Designing an antibody Fv against Darcynin 1

The target, bacterial Darcynin 1: MSDRPRLIAVVTLQVHPAWLALTRAERSARVAALAPVLARYPDVRVRWCDADALGRGYTDFALCEFDDLLRYHSLWEELRDTPLFTTPYMELRDALLGIEDGYRHHESQRREA

The starting Fv: VH: QVQLVQSGAEVKKPGSSVKVSCKASGGIIRKYIISWVRQAPGQGLEWMGWIFHNVALTNYAQKFQGRVIITADESSNTAYMELNSLKSEDTAVYYCAKLNYEREDEYGYYTYYALEIWGQGTMVTVSS VL: DIVLTQTPLSLPVSLGDQASISCRSSQSLLDSNGNNDLHWYLQKPGQSPKLLIYKASNRASGVPDRFSGSGSGTDFTLKISRVEAEDLGVYFCSQNDLALPPTFGAGTKLELK

Predicted structure:
């Protein structure tokens, strides 16, 4: 039983030409190398989405769900330090952060008071 | 207590495909790293791949790359392993197993260790 | 890939004997936290593998204290101080580093003389 609000981040990404030049096997290996980093923060749920032609100014985004901002921040600090971003094969463009149902949580606290 | 229950035995012809299911109870399969490991009769254990659905990540053994597809369905709390283009040497018992973890301290990293929870296994026989 | 070499492959014993099984890794399994990513399983006929020892020396829940694990780096040993009938089966060592493919030793069959 938890009434803590869920935090949502949409992290937009730009794929670089160096990534597109890699073979499918090379791309898979670099994605697999993220596993240790992501596994250290299982309290941050991540969904990866291709935007490609749908996006304006980014090629991909990650939808992140969490309830601890510092865990989310630490995850992305470590991800930024991987060769995926330092080479770079990808670039972080923007991050949209919000509180899911923040209005509802605020209203429920006023009624209890 | 987490439990993993696998689908029943299958007999397949060469060239066909098999899809083995692994349903979790007492836990949420999305949050786990689920490995698939097979064992041919009288042989050792062979890792095929794992899925970490929480972060949409899969990893396959090079031997099975291109033939194996590992997925998970959050709504049914079930992981799946599909092996295509079956050959007689694919005759084996197929296991799903959950990688156990612990948190080293309150603010520390999660660390993962041994496969503690195993499904009961699914025998897949490939014969003409 | 990390190769795990078990010796012996077959170990005939009498009940009450001490048994010792070796697992050697092609590279060090010692991580930056001082833990060894080496685990031992017992598989009885017709059953799934069952975890005995994790991180080289820690007994899993419900495992009798006659089982002990030792070693570090590349050389590891599983010992059974007094073999009982329920201990018969095949023992596997394994490593599960998320950055590398998990691998298993070929197994050691513990059987009655």
């Amino acid at each position: 039983m938890s009434d803590r609000p869920r935090l949502i981040a949409v992290v937009t990404l730009q794929v670089h030409p160096a990534w597109l030049a890699l073979t499918r096997a090379e791309r898979s290996a670099r994605v697999a190398a993220l596993a240790p980093v992501l596994a250290r923060y299982p309290d941050v749920r991540v969904r990866w989405c291709d935007a490609d032609a749908l996006g304006r100014g980014y090629t991909d985004f990650a939808l992140c769900e969490f309830d601890d901002l510092l865990r989310y921040h630490s995850l992305w600090e470590e991800l930024r330090d991987t060769p995926l971003f330092t080479t770079p094969y990808m670039e972080l463009r923007d991050a949209l952060l919000g509180i899911e149902d923040g209005y509802r949580h605020h209203e429920s606290q006023r009624r209890e008071a | 207590q987490v439990q993993l229950v696998q689908s029943g035995a299958e007999v397949k012809k060469p060239g066909s495909s098999v899809k083995v299911s692994c349903k979790a109870s007492g836990g949420i399969i999305r949050k786990y790293i689920i490995s698939w490991v097979r064992q041919a009769p009288g042989q050792g254990l062979e890792w095929m791949g794992w899925i970490f659905h929480n972060v949409a990540l899969t990893n396959y053994a090079q031997k099975f790359q291109g033939r194996v597809i590992i997925t998970a369905d959050e709504s049914s709390n079930t992981a799946y392993m599909e092996l295509n283009s079956l050959k007689s040497e694919d005759t084996a018992v197929y296991y799903c197993a959950k990688l156990n973890y612990e948190r080293e301290d309150e603010y520390g990293y999660y660390t993962y260790y041994a496969l503690e929870i195993w499904g009961q296994g699914t025998m897949v026989t490939v014969s003409s | 890939d990390i190769v795990l070499t078990q010796t012996p492959l077959s170990l005939p014993v009498s009940l009450g004997d001490q048994a010792s099984i070796s697992c050697r890794s092609s590279q060090s399994l010692l991580d930056s936290n001082g833990n060894n990513d080496l685990h031992w399983y017992l598989q009885k006929p017709g059953q799934s593998p069952k975890l005995l020892i994790y991180k080289a020396s820690n007994r899993a829940s419900g495992v009798p204290d006659r089982f002990s694990g030792s070693g570090s780096g590349t050389d590891f040993t599983l010992k059974i101080s007094r073999v009982e009938a329920e201990d018969l089966g095949v023992y596997f060592c394994s490593q599960n580093d998320l950055a590398l493919p998990p691998t298993f030793g070929a197994g050691t069959k513990l059987e009655l003389k």

The site runs from a helical stretch of the target (V31 to R40), through a loop containing P42, into a strand (R45 to W48). Its alanines, leucine, valines and prolines offer nonpolar surface, while the strand offers backbone hydrogen bonds. The heavy chain makes most of the starting contacts, chiefly through CDR-H2 and CDR-H3. Numbering is sequential along each chain. All structures and binding effects here are predicted, not measured. Each trial modifies, and is compared with, the current lead, initially the starting Fv.

Here is the call for trial 1, heavy-chain Y112L: predicted binding is down. This CDR-H3 tyrosine rests against target A39 and hydrogen-bonds to its backbone. Leucine keeps the contact but cannot make the bond, a plausible cost. The backbone of heavy-chain V55 also loses its bond to target W48.

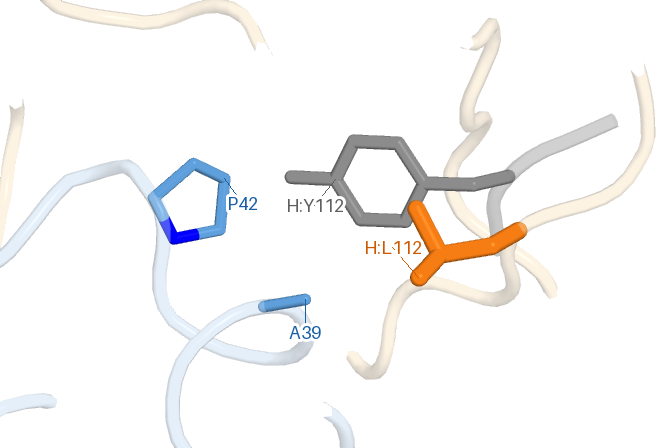
Heavy-chain Y112L beside target A39 and P42, with the old side chain gray, the new one orange and target residues blue. Each close-up shows one of several predicted models, with close polar atoms joined by dashes; the text follows the consensus of the predictions, so the two can differ.

In trial 2, what happens to predicted binding with heavy-chain N54D is that it stays about level. In CDR-H2, N54 hydrogen-bonds to the backbone of target P42, V44 and V46 and lies against R45. Aspartate lacks the side-chain amide donor. The Fv adopts a different pose, with D54 against target V46 and pairing backbones with W48. The lead is unchanged.

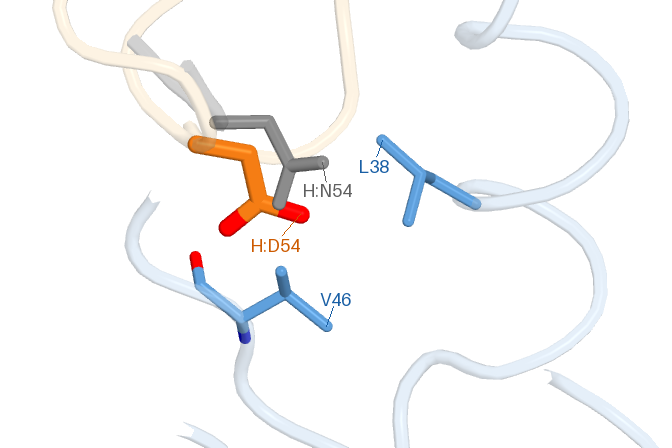
Heavy-chain N54D near target L38 and V46, with the earlier binder laid onto the new pose.

What trial 3 produces, with heavy-chain F52W/A56S/Y112V and light-chain P102G, is essentially unaltered predicted binding. Position 52 moves from target A39 and P42 to A35, L38 and A39, and S56 adds hydrogen bonds to the target V46 backbone. V112 gives up the bond to target A39, while light-chain 102 stays out of contact. Gains may offset losses, and nothing carries forward.

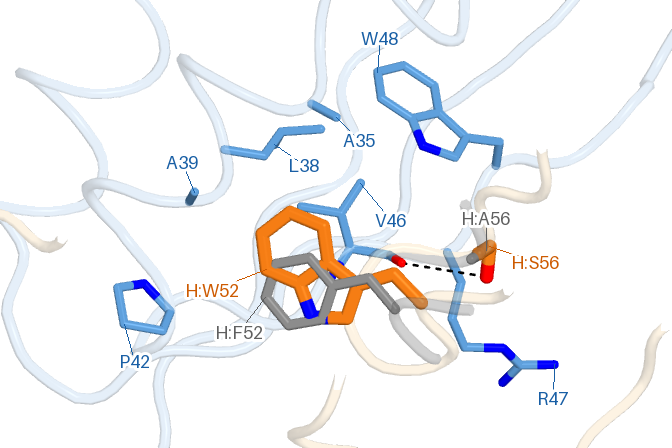
Heavy-chain F52W/A56S with target A35, L38, A39, P42 and V46 to W48.

The thing to know about trial 4, heavy-chain F52Y/V55N/Y107F/Y109F, is that it greatly weakens the predicted interaction. No reliable pose emerges. In the lead, V55 covers target L38 and V46, F52 covers A39 and P42, Y109 meets R40, and Y107 grazes R71. Adding polar groups to the first two contacts could be costly, but no swap is isolated.

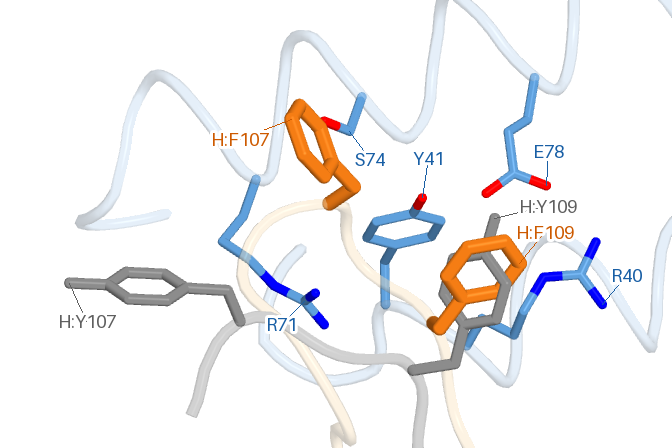
Heavy-chain Y107F/Y109F laid onto the earlier pose, near target R40, Y41 and R71.

For trial 5, heavy-chain L99M/Y107S with light-chain D97F/P102G, the call is that predicted binding is far down. The complex cannot be modelled with confidence. Only Y107 touches the target beforehand, and faintly, so lost contacts offer little explanation.

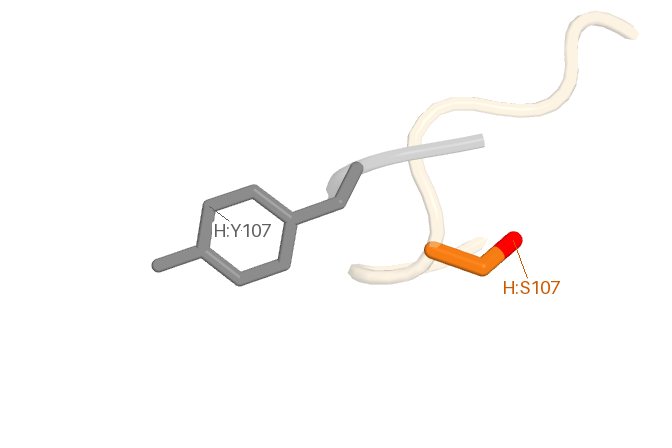
Heavy-chain Y107S laid onto the earlier pose, with no target residue close enough to draw.

With heavy-chain Y107D in trial 6, predicted binding drops steeply. Again there is no dependable pose, and here a single swap is responsible. A faint contact with target R71 hardly explains this. All three variants replacing Y107 fare badly, so it may help shape CDR-H3.

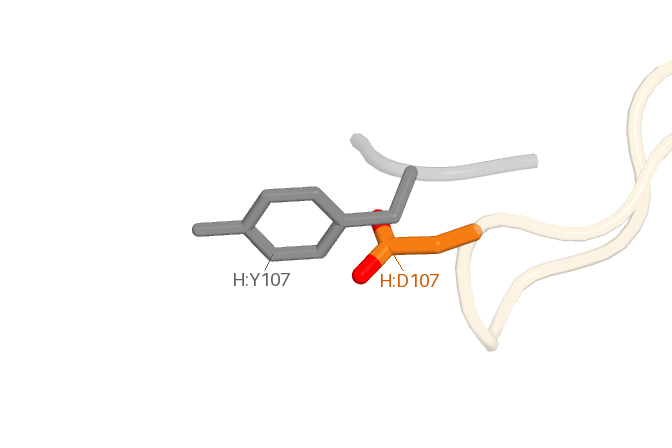
Heavy-chain Y107D, with no target residue close enough to draw.

Trial 7, heavy-chain A56M/Y110D with light-chain L100T/P101A, produces tighter predicted binding. A56 only brushes the target strand, whereas the longer methionine lies against target R47. D110 gives up the tyrosine's contacts with target R40 and P42, and neither light-chain position engages the target. Heavy-chain Y101 gains contact with target A39, while the bond from heavy-chain V55 to target W48 is among several losses. M56 is a tempting explanation, but the four swaps share the credit and together form the new lead.

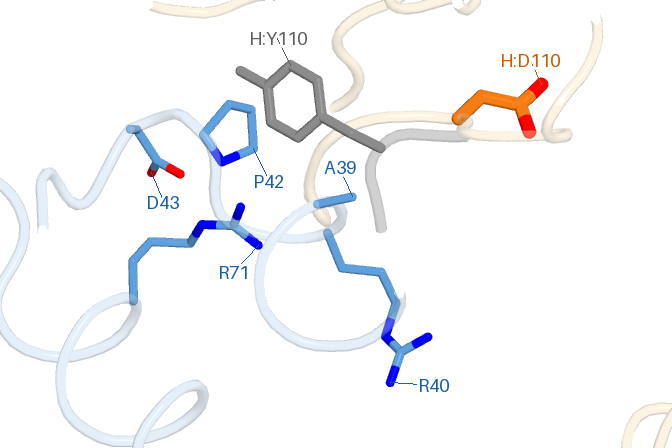
Heavy-chain Y110D near target A39, R40, P42, D43 and R71.

The thing about trial 8, heavy-chain R30K/F52I/L57F with light-chain L98I, is that it severely weakens the predicted interaction. No convincing pose remains. In the current lead, R30 lies against target R45, F52 against L38 and A39, L57 against V31, and light-chain L98 against A35 and P36. Each swap preserves charge or nonpolar character, so shape probably matters, though we cannot say where.

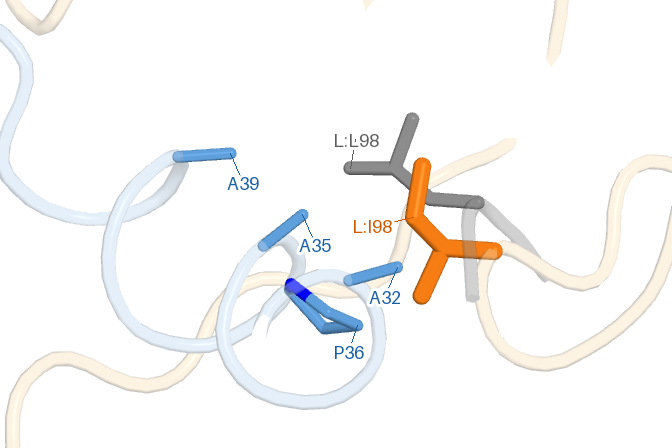
Light-chain L98I laid onto the earlier pose, near target A32, A35, P36 and A39.

Here is the call for trial 9, light-chain L98S: predicted binding is sharply down. This CDR-L3 leucine covers target A35 and P36. Small, polar serine only skims target A33 and P36, and the pose shifts. New contacts from heavy-chain W50 and Y113 do not compensate, suggesting that the helix needs nonpolar bulk here.

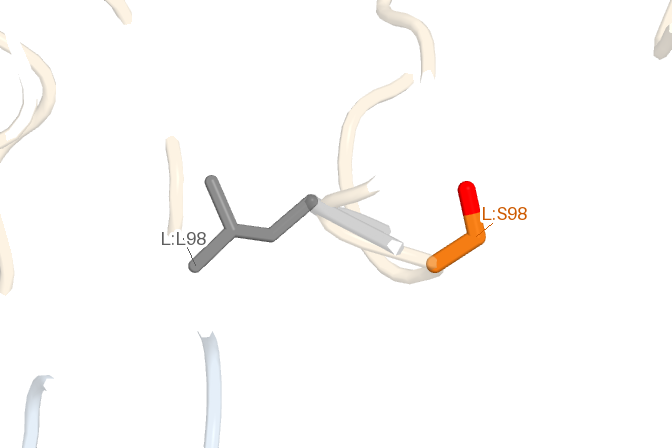
Light-chain L98S, with the earlier binder laid onto the new pose and no target residue close enough to draw.

What happens with heavy-chain F52D in trial 10 is that predicted binding falls a long way. The ring lies on target L38 and A39, and with aspartate no trustworthy pose is found. Burying a carboxylate against these nonpolar side chains is probably expensive, whereas aromatic tryptophan is accommodated among the swaps of trial 3.

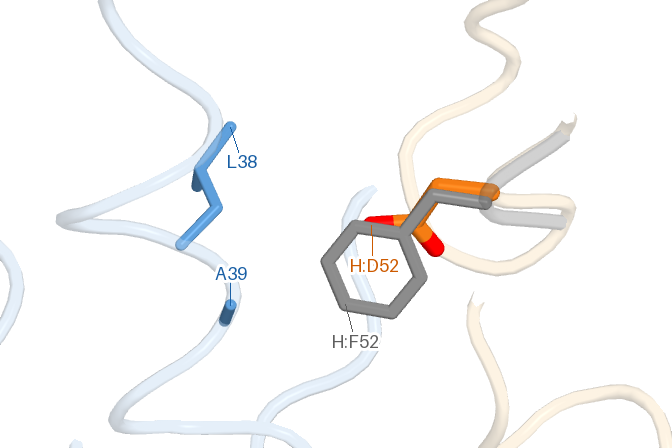
Heavy-chain F52D laid onto the earlier pose, beside target L38 and A39.

Trial 11, heavy-chain L57I with light-chain D97N, yields much the same predicted binding. Isoleucine meets target V31 as leucine does, and light-chain 97 still only grazes target P36. Heavy-chain N59 picks up target A32 without evident benefit, and the current lead stays.

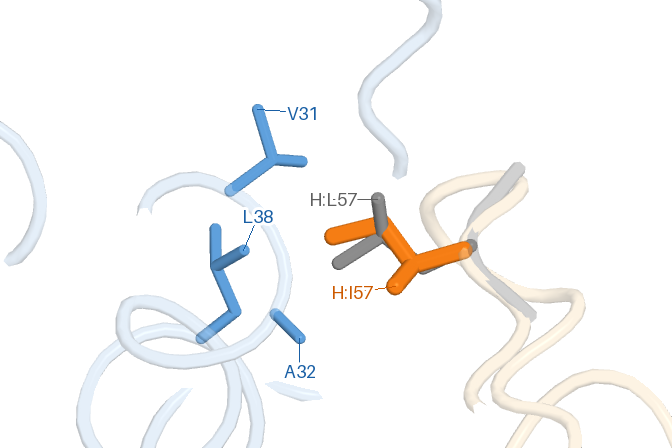
Heavy-chain L57I near target V31, A32 and L38.

Trial 12, heavy-chain W50V/G108K/T111I with light-chain D97S, greatly weakens the predicted interaction. It leaves no credible pose. W50 sits on target A35, while the other three only brush target R71, A39 and P36, respectively. Removing the large ring or placing lysine near an arginine could hurt, but these effects cannot be separated.

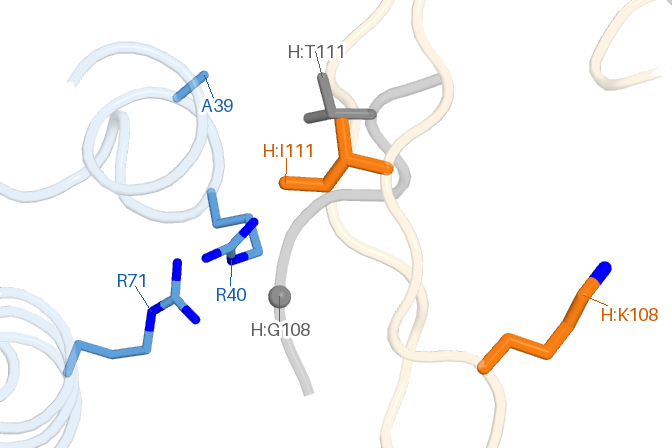
Heavy-chain G108K/T111I laid onto the earlier pose, near target A39, R40 and R71.

The call for trial 13, heavy-chain V55F with light-chain A99I, is that predicted binding is far down. The pose becomes uncertain. V55 fits against target L38 and V46, and light-chain A99 against target P36. Both swaps enlarge a side chain already in contact, so crowding at either is plausible.

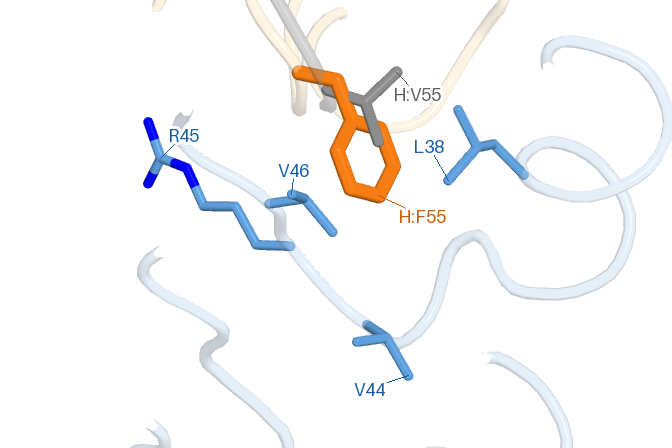
Heavy-chain V55F laid onto the earlier pose, near target L38 and V44 to V46.

With heavy-chain Y101D/Y109D in trial 14, predicted binding goes up. Both CDR-H3 tyrosines touch target P42, and Y101 also touches A39, but neither aspartate makes a lasting contact. The backbone of heavy-chain V55 regains its bond to target W48. Shedding two rings may let the Fv settle against the strand, or negative charge may suit this arginine-bearing site, although no new salt bridge appears. The pair joins the lead.

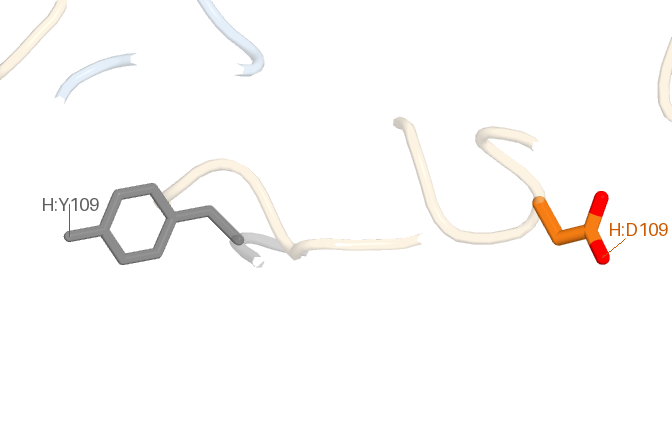
Heavy-chain Y109D, with the earlier binder laid onto the new pose and no target residue close enough to draw.

What light-chain L98V produces in trial 15 is much weaker predicted binding. Valine keeps target P36 but loses A35. The pose shifts, bringing other heavy-chain contacts but separating heavy-chain V55 from its bond to target W48 and heavy-chain E102 from target R40. As with serine, the side chain seems too short.

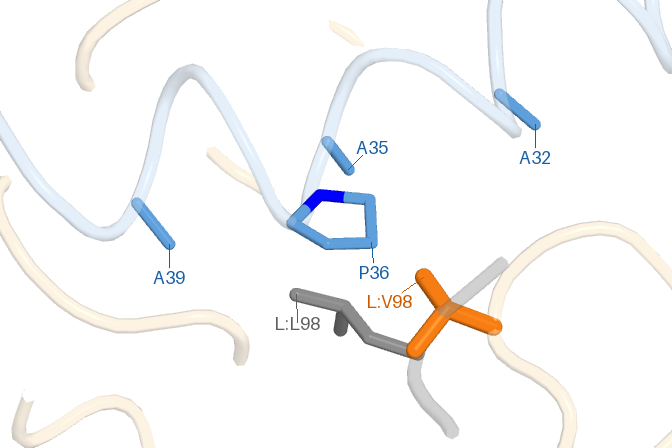
Light-chain L98V near target A32, A35, P36 and A39.

The thing to know about trial 16, heavy-chain E102V, is that it strengthens the predicted interaction. Both residues lie against target A39 and R40, and the glutamate shows no salt bridge there. Valine probably suits the alanine methyl and the arginine's hydrocarbon stem better, with no charge to strip of water. The swap carries forward.

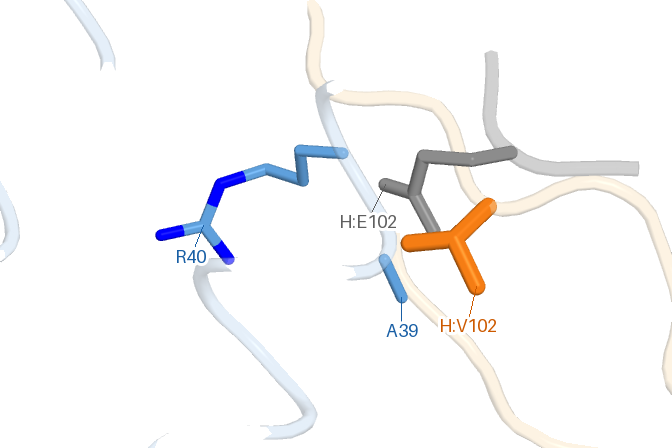
Heavy-chain E102V beside target A39 and R40.

Here is the call for trial 17, light-chain L98V on this updated lead: predicted binding is down. Valine again holds target P36 and loses A35, and a new contact between heavy-chain Y113 and target P36 does not make up for it. The loss is milder than before, but leucine's reach appears useful in both backgrounds.

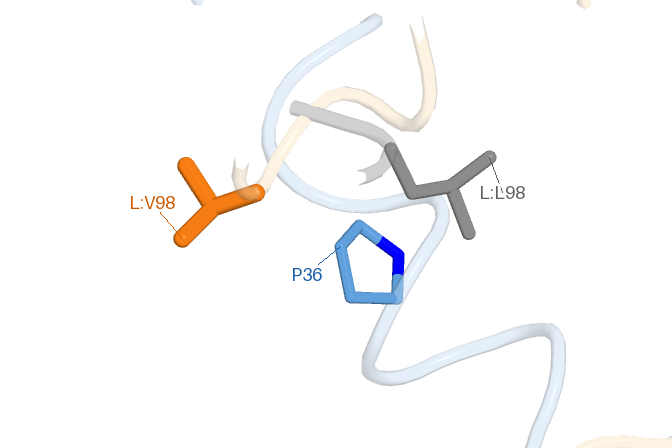
Light-chain L98V beside target P36, with the earlier binder laid onto the new pose.

The best design is the lead from trial 16, carrying heavy-chain A56M/Y101D/E102V/Y109D/Y110D and light-chain L100T/P101A. Its interface is confidently modelled, and its predicted binding is far better than at the start.

The final Fv: VH: QVQLVQSGAEVKKPGSSVKVSCKASGGIIRKYIISWVRQAPGQGLEWMGWIFHNVMLTNYAQKFQGRVIITADESSNTAYMELNSLKSEDTAVYYCAKLNDVREDEYGDDTYYALEIWGQGTMVTVSS VL: DIVLTQTPLSLPVSLGDQASISCRSSQSLLDSNGNNDLHWYLQKPGQSPKLLIYKASNRASGVPDRFSGSGSGTDFTLKISRVEAEDLGVYFCSQNDLATAPTFGAGTKLELK

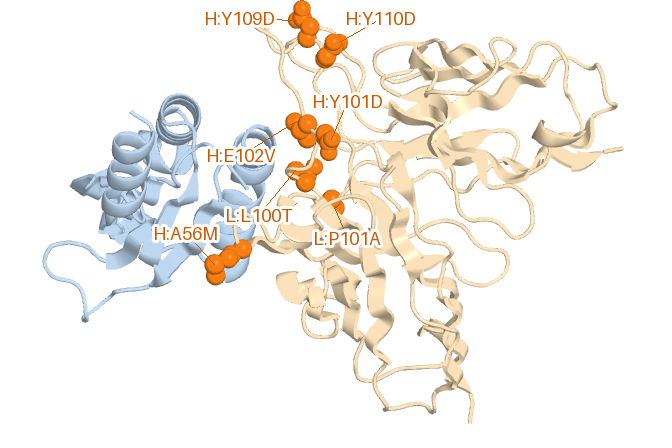
The final complex, with the target pale blue, the binder pale orange and side chains that differ from the start as orange spheres.

Along the target helix, the predictions favor well-fitted nonpolar side chains: an aromatic at heavy-chain 52 over L38 and A39, leucine at light-chain 98 across A35 and P36, and valine at heavy-chain 102 against A39 and R40. Heavy-chain W50, leucine or isoleucine at heavy-chain 57, and light-chain A99 complete this surface. Along the target loop and strand, the favored design uses heavy-chain N54 for backbone hydrogen bonds, V55 against L38 and V46, M56 against R47, and framework E74 for a salt bridge with R45, which heavy-chain R30 also touches.

The predictions argue against aspartate at heavy-chain 52, shorter side chains at light-chain 98, leucine at heavy-chain 112 in the starting Fv, and replacing heavy-chain Y107. Enlarging heavy-chain 55 and light-chain 99 together is also disfavored. Yet they favor combinations that trade tyrosine for aspartate at heavy-chain 101, 109 and 110, so a close fit on the helix and strand appears to matter more than extra contact from CDR-H3.